Designing a minibinder against an ArsR/SmtB family transcription factor

One leucine on a helix of the target is touched by both helices of the starting binder, and around it lie nonpolar side chains, arginines and lysines. The target is a metalloregulator of the ArsR/SmtB family of transcription factors, and the minibinder has 66 residues, with an acidic loop between its helices. Nothing here is measured experimentally: structures and binding effects alike are computational predictions.

Target sequence: MATRAQQREQSAADALAALGNRTRLRVFKLLVRAGPQGTNIGTIQRLLGVPATTLGHHLGTLAAAGLVSQDRRGREVICTANFKAIGEVLAYVKEECCAGVTFDEGSRAA

Starting binder sequence: SNHNFSKAEVVSLFVMGVRAARLAAVAARAARGGKPDPDEDGDDDDNEEEMVREAVDLAKELAKRL

This is the structural model for those sequences.
């Protein structure tokens, strides 16, 4: 159904939409700072002062966009940023910025 | 990979993308007659300056790792 280019576009749009919220930006920033090992939900909640139900909702949104993984390790849930996914989003936006310049040449013909 | 990012490029591209996503969310809210989406925190909708600041901070952290 969708082409590879359409799939990249949709993935980038989903990720950027998930990050178009201040609380989700703060959550994701924390996970980026935590690095590949991530941190547990309790630590995120404590550092940000966000209610548990609100945090769970935001983590779900970030996970649905492919930006966060949640892994149960014993009695903890460990959250990690998906650095490959966010890297691909940035690559896509950079490529589209350059492609947009190319497409603007067609507009000059008018 | 061929996707080498300077720090300034990462910050600019990321902030631009988040702002575009925010504008799309605002437009979608207006199309709903101003009714909030279940994912909205209220404060976040009314404080773009804070959201941009958070986006810039996140982009700087990403630049250190990418």
């Amino acid at each position: 159904m969708a082409t590879r280019a359409q799939q990249r576009e949709q993935s980038a749009a989903d990720a950027l939409a998930a990050l178009g919220n201040r609380t989700r930006l703060r959550v994701f920033k924390l996970l980026v700072r935590a690095g590949p090992q991530g941190t547990n939900i309790g630590t995120i909640q404590r550092l940000l002062g966000v209610p548990a139900t609100t945090l769970g909702h935001h983590l779900g949104t970030l996970a649905a966009a492919g930006l966060v993984s949640q892994d149960r390790r014993g009695r903890e849930v460990i959250c990690t940023a998906n650095f490959k996914a966010i890297g691909e989003v940035l690559a896509y936006v950079k490529e589209e910025c350059c492609a947009g310049v190319t497409f603007d040449e067609g507009s000059r013909a008018a | 990979s061929n996707h080498n990012f300077s720090k300034a490029e990462v910050v600019s591209l990321f902030v631009m993308g988040v702002r575009a996503a925010r504008l799309a969310a605002v437009a979608a809210r207006a199309a709903r007659g101003g009714k909030p989406d279940p994912d909205e925190d209220g404060d976040d909708d009314d404080n773009e300056e804070e959201m941009v600041r958070e986006a810039v901070d996140l982009a700087k952290e990403l630049a250190k790792r990418l």

Each round makes one mutation in the parent sequence, meaning the best binder so far, and is judged against that parent.

Round 1. Binder L58, on helix 2, rests against target F28, K29 and V32. Introducing L58→F is predicted to lower binding, so the leucine stays. The ring keeps all three neighbors and also reaches target L25. The contacts alone do not explain the loss, though phenylalanine may be too bulky to sit comfortably here.

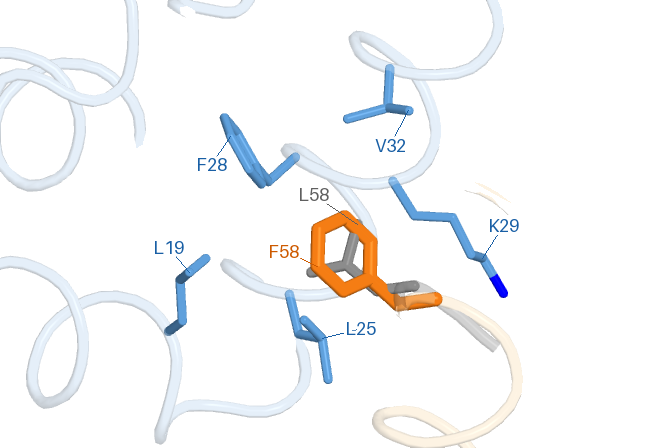
L58→F, with the old side chain in gray, the new one in orange, and target L19, L25, F28, K29 and V32 in blue. The close-ups each come from a single predicted structure, whose polar contacts are dashed; the text goes by what most predictions agree on, which may be fewer bonds.

Round 2. H3, in the binder's N-terminal loop, lies against target A91. When you put H3→R into the binder, predicted affinity holds, and the parent is unchanged. The arginine finds no lasting partner, which suggests that the contact with A91 contributes little.

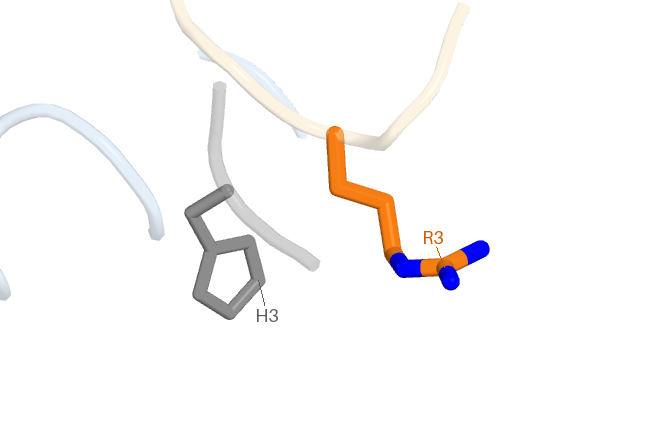
H3→R, with the old binder laid onto the new pose and no target residue near enough to draw.

Round 3. D41, in the binder's acidic loop, hydrogen bonds to target T23 and H58. By the model's reckoning, the D41→N variant is about as good a binder as the parent, which is retained. The neutral amide only grazes target T54 and H58, so neither the charge nor the hydrogen bonds seem essential.

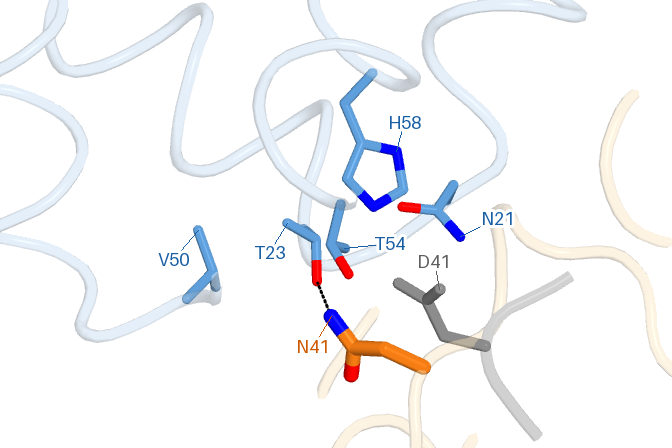
D41→N beside target N21, T23, V50, T54 and H58.

Round 4. The mutation H3→N again replaces the binder histidine that touches target A91. The modelled grip neither tightens nor loosens, and histidine remains. Asparagine has no steady contact. Elsewhere, binder F5 leaves target L90 and A91 while binder L13 and F14 gain target C97 and L16, respectively, changes that may offset one another.

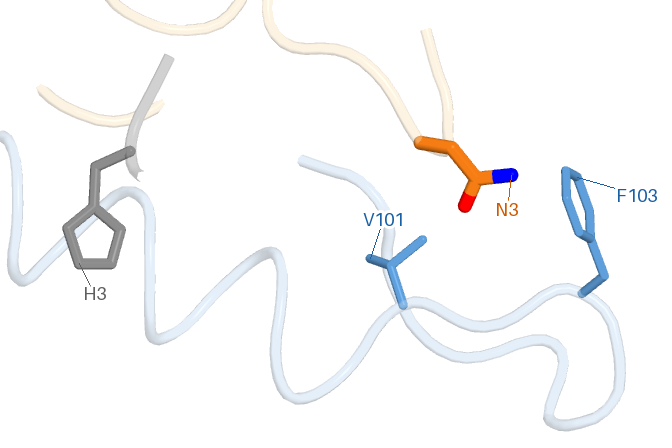
H3→N near target V101 and F103, with the old binder laid onto the new pose.

Round 5. Binder E61, on helix 2, lies along target R33 and forms a salt bridge with it. What E61→L produces is tighter predicted binding, and this variant becomes the parent sequence. Leucine keeps the contact with R33 and adds target V32, so nonpolar packing may be worth more here than an exposed ion pair. The pose also shifts, taking binder F5 from target L90 and A91 to C97 and C98, so the benefit need not be wholly local.

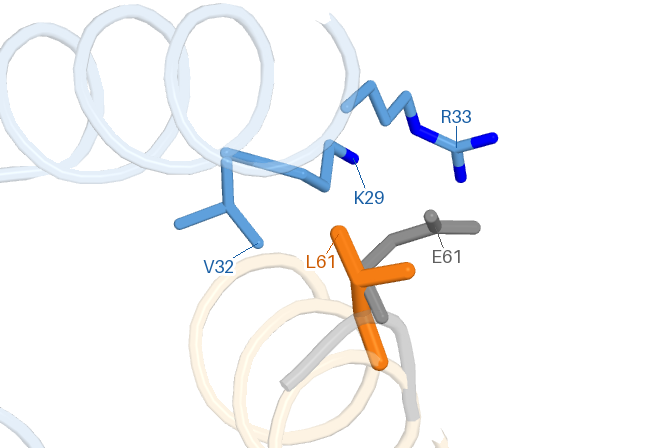
E61→L beside target K29, V32 and R33.

Round 6. D57, on the binder's second helix, makes a salt bridge with target K29. With D57→W, the binder is expected to grip the target worse, and the mutation is dropped. The indole only brushes K29. A likely reading is that a charge pair is given up with almost no packing in return.

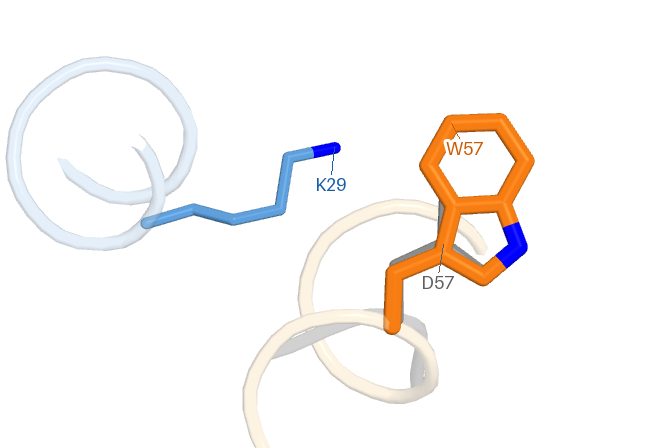
D57→W next to target K29.

Round 7. Binder V10, on helix 1, touches target K94. Introducing V10→I is predicted to leave binding intact, and the parent keeps its valine. Although larger by a methylene group, isoleucine makes no persistent contact with the target, so this position is probably peripheral.

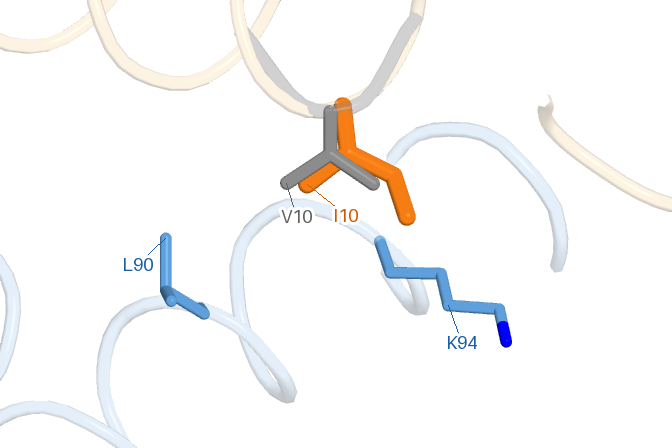
V10→I with target L90 and K94.

Round 8. A21, on the binder's first helix, sets its methyl group against target L16 and A17. When you put A21→L into the binder, computed affinity falls sharply, so alanine is retained. Leucine touches only L16, the pose shifts, and binder D44 loses a salt bridge with target R22. The helices probably approach too closely here to admit a larger side chain.

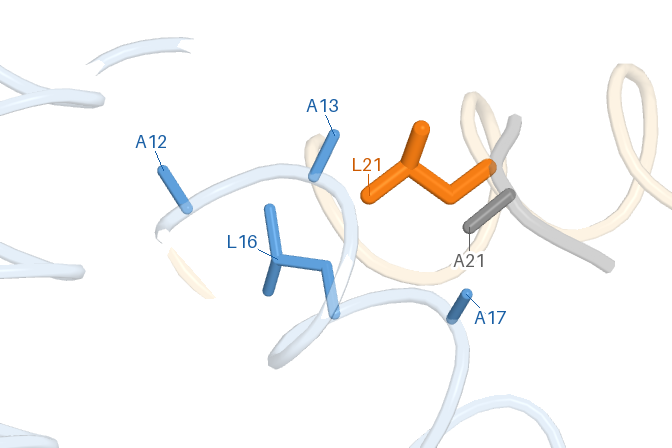
A21→L facing target A12, A13, L16 and A17.

Round 9. Binder A55, on helix 2, sits against target L25, the leucine described at the outset. By the model's reckoning, the A55→G variant is a far weaker binder than the parent, and it is set aside. Glycine hardly reaches L25, and the binder changes pose. Losing the methyl group plausibly leaves a gap, and glycine's flexibility may also destabilize the helix.

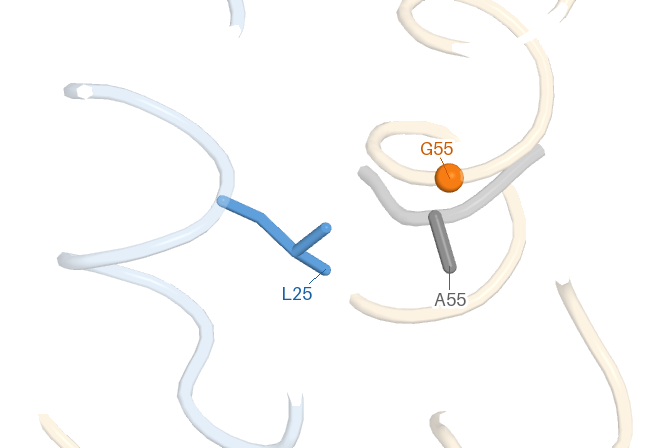
A55→G next to target L25.

Round 10. In the current parent, binder L58 contacts target L19, F28 and K29. The predicted grip of the L58→K variant loosens greatly, and the parent stands. The variant cannot be placed reliably on the target, so there are no new contacts to interpret. On general chemical grounds, a positive charge is likely to be costly among nonpolar side chains and beside another lysine.

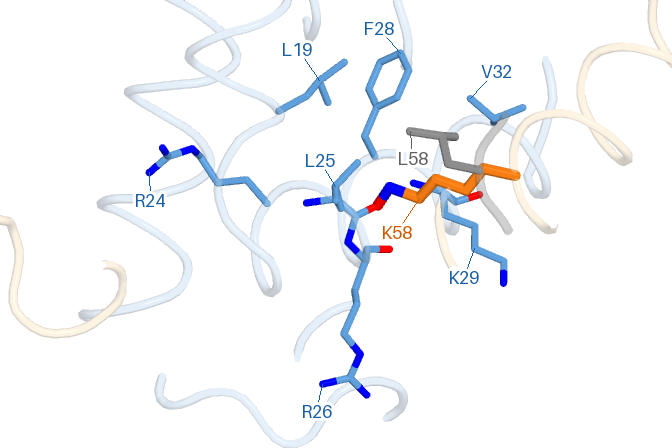
L58→K with target residues including L19, L25, F28, K29 and V32.

Round 11. E40, in the binder's acidic loop, has no stable partner on the target. What E40→D produces in the model is essentially unaltered binding, and glutamate stays. Aspartate has no stable partner either. Shortening an unengaged side chain while preserving its charge appears to matter little.

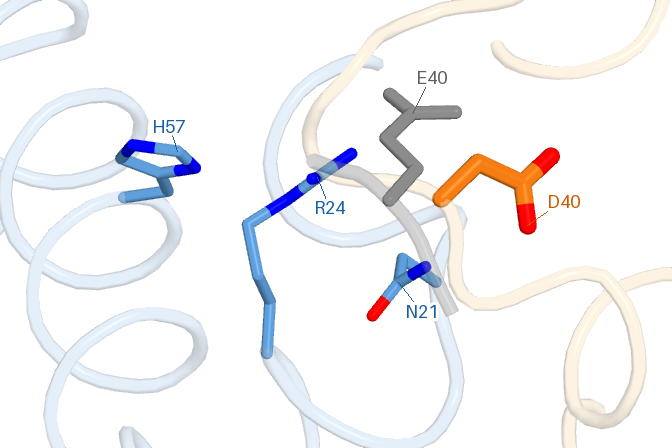
E40→D near target N21, R24 and H57.

Round 12. Binder L13, on helix 1, meets target V93 and C97. With L13→V, the binder is predicted to grip the target about the same, so the parent carries on unchanged. Valine reaches the same two residues, suggesting that a smaller nonpolar side chain is enough for this patch.

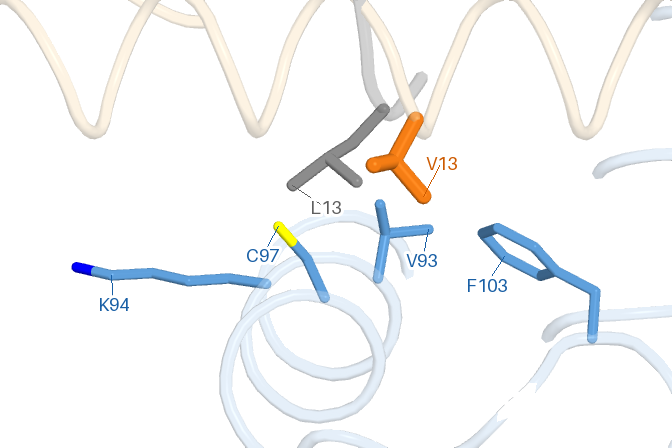
L13→V beside target V93, K94, C97 and F103.

Round 13. The mutation A55→R replaces the binder methyl group that rests on target L25. Introducing it is expected to lower binding, and it is not carried forward. Arginine makes only glancing contact with L25, the pose moves, and binder F14 loses target L16. Taken with the glycine result, this suggests that a small nonpolar side chain fits better than either a long charged one or none.

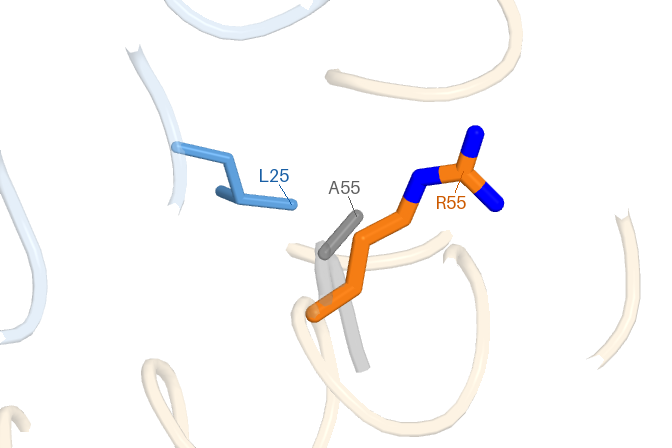
A55→R next to target L25.

Round 14. Binder M51, on helix 2, lies across target N21, R22 and L25. When you put M51→F into the binder, predicted affinity rises, and the mutation joins E61→L in the parent sequence. Phenylalanine keeps those neighbors and adds target G20. Glycine leaves the target backbone exposed, and a flat, rigid ring may cover that surface better than flexible methionine does.

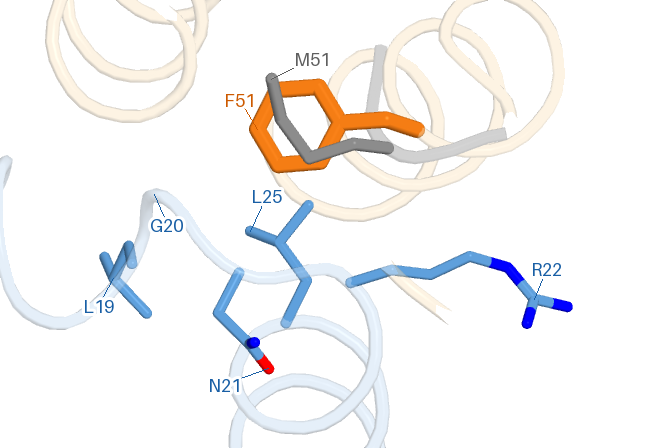
M51→F among target L19, G20, N21, R22 and L25.

Round 15. Binder A21 now only skims target L16, A17 and G20. By the model's reckoning, the A21→I variant is a much weaker binder than the parent, so alanine remains. Isoleucine does press against L16 and A17, while binder D44 loses its contacts with target R22 and T23. As with leucine, excess bulk is the likely problem: light contact does not necessarily mean there is room to fill.

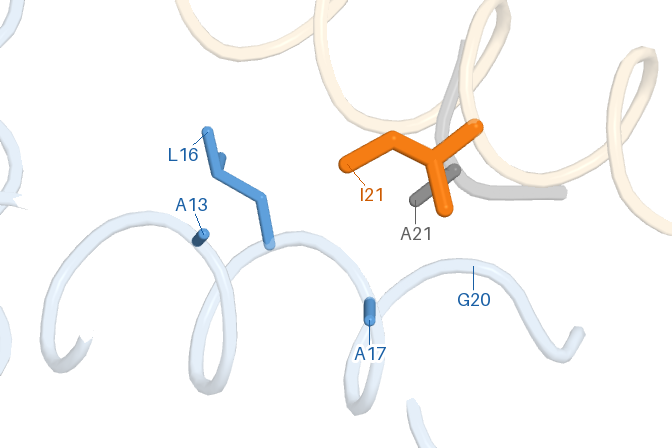
A21→I facing target A13, L16, A17 and G20.

Round 16. Binder L58 still lies against target L19, F28 and K29. The computed grip of the L58→T variant tightens, and it becomes the parent sequence. Threonine keeps F28 and K29 and exchanges L19 for target L25. Farther away, binder H3 and F5 regain target A91, and F5 also returns to target L90. A compact, uncharged residue may let the binder settle in a way that phenylalanine and lysine do not, although those mutations belong to earlier parents.

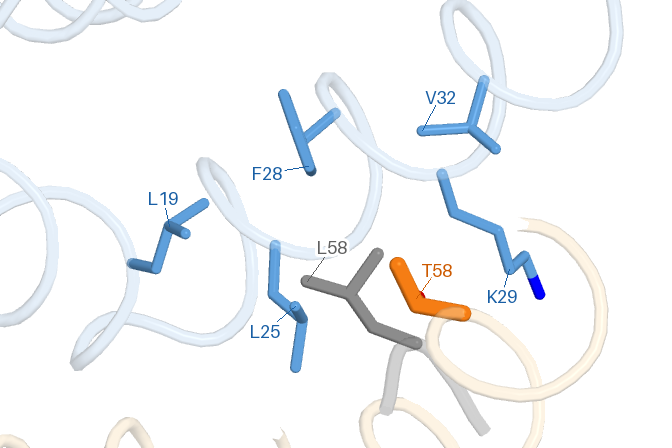
L58→T among target L19, L25, F28, K29 and V32.

Round 17. In this parent, the binder's loop residue D41 hydrogen bonds to target H58. With D41→T, the modelled binder grips the target about the same, and aspartate is kept. Threonine preserves the hydrogen bond and adds contact with target T54 and H57. As with asparagine, the result suggests that this position does not need a negative charge.

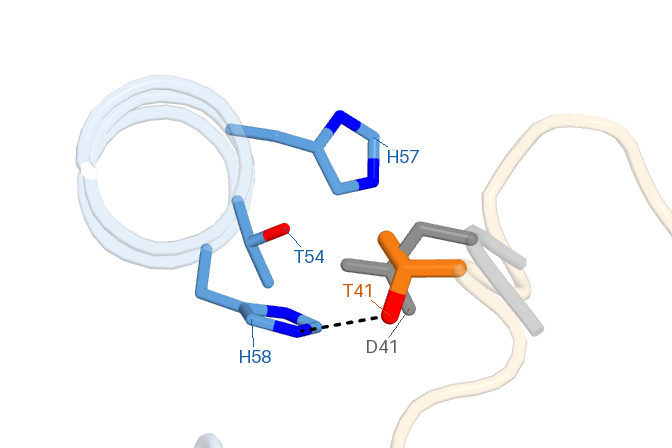
D41→T beside target T54, H57 and H58.

The best design overall is the variant from round 16, which carries M51→F, L58→T and E61→L. It is predicted to bind far better than the starting design, and its interface is modelled with confidence.

Final binder sequence: SNHNFSKAEVVSLFVMGVRAARLAAVAARAARGGKPDPDEDGDDDDNEEEFVREAVDTAKLLAKRL

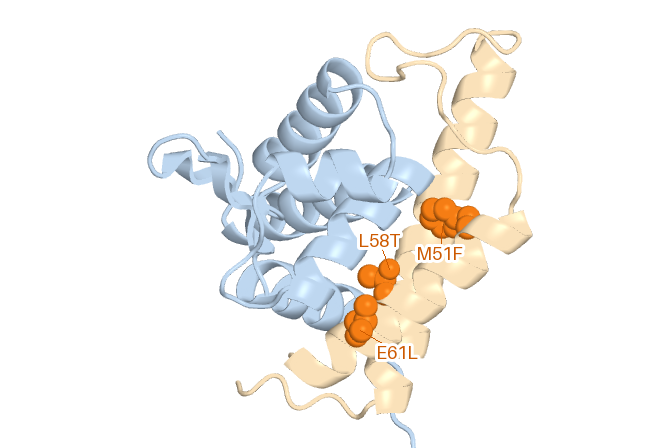
The whole final complex, with the target in pale blue, the binder in pale orange and the side chains that differ from the start as orange spheres.

Against this target, the predictions favor a closely fitted second helix. They prefer an aromatic ring at binder position 51, over target G20 to R22 and L25, and alanine at position 55. Compact, neutral threonine does best of the residues tried at binder position 58, against target L25, F28 and K29, and leucine is preferred to glutamate at position 61, alongside target R33. Binder E50 and E54 pair with target R22 and K29, while binder F14 and L62 cover nonpolar surface that includes target L19, F28 and I86. These four binder residues are never mutated, so their importance is inferred from the structure alone.

On the binder's first helix, the predictions favor alanine at position 21, opposite target L16, and accept leucine or valine at position 13. Binder positions 3, 10, 40 and 41 tolerate the mutations tried. The changes to avoid in the binder, as predicted, are bulky side chains at 21, glycine or arginine at 55, tryptophan in place of the acid at 57, and a large ring or positive charge at 58.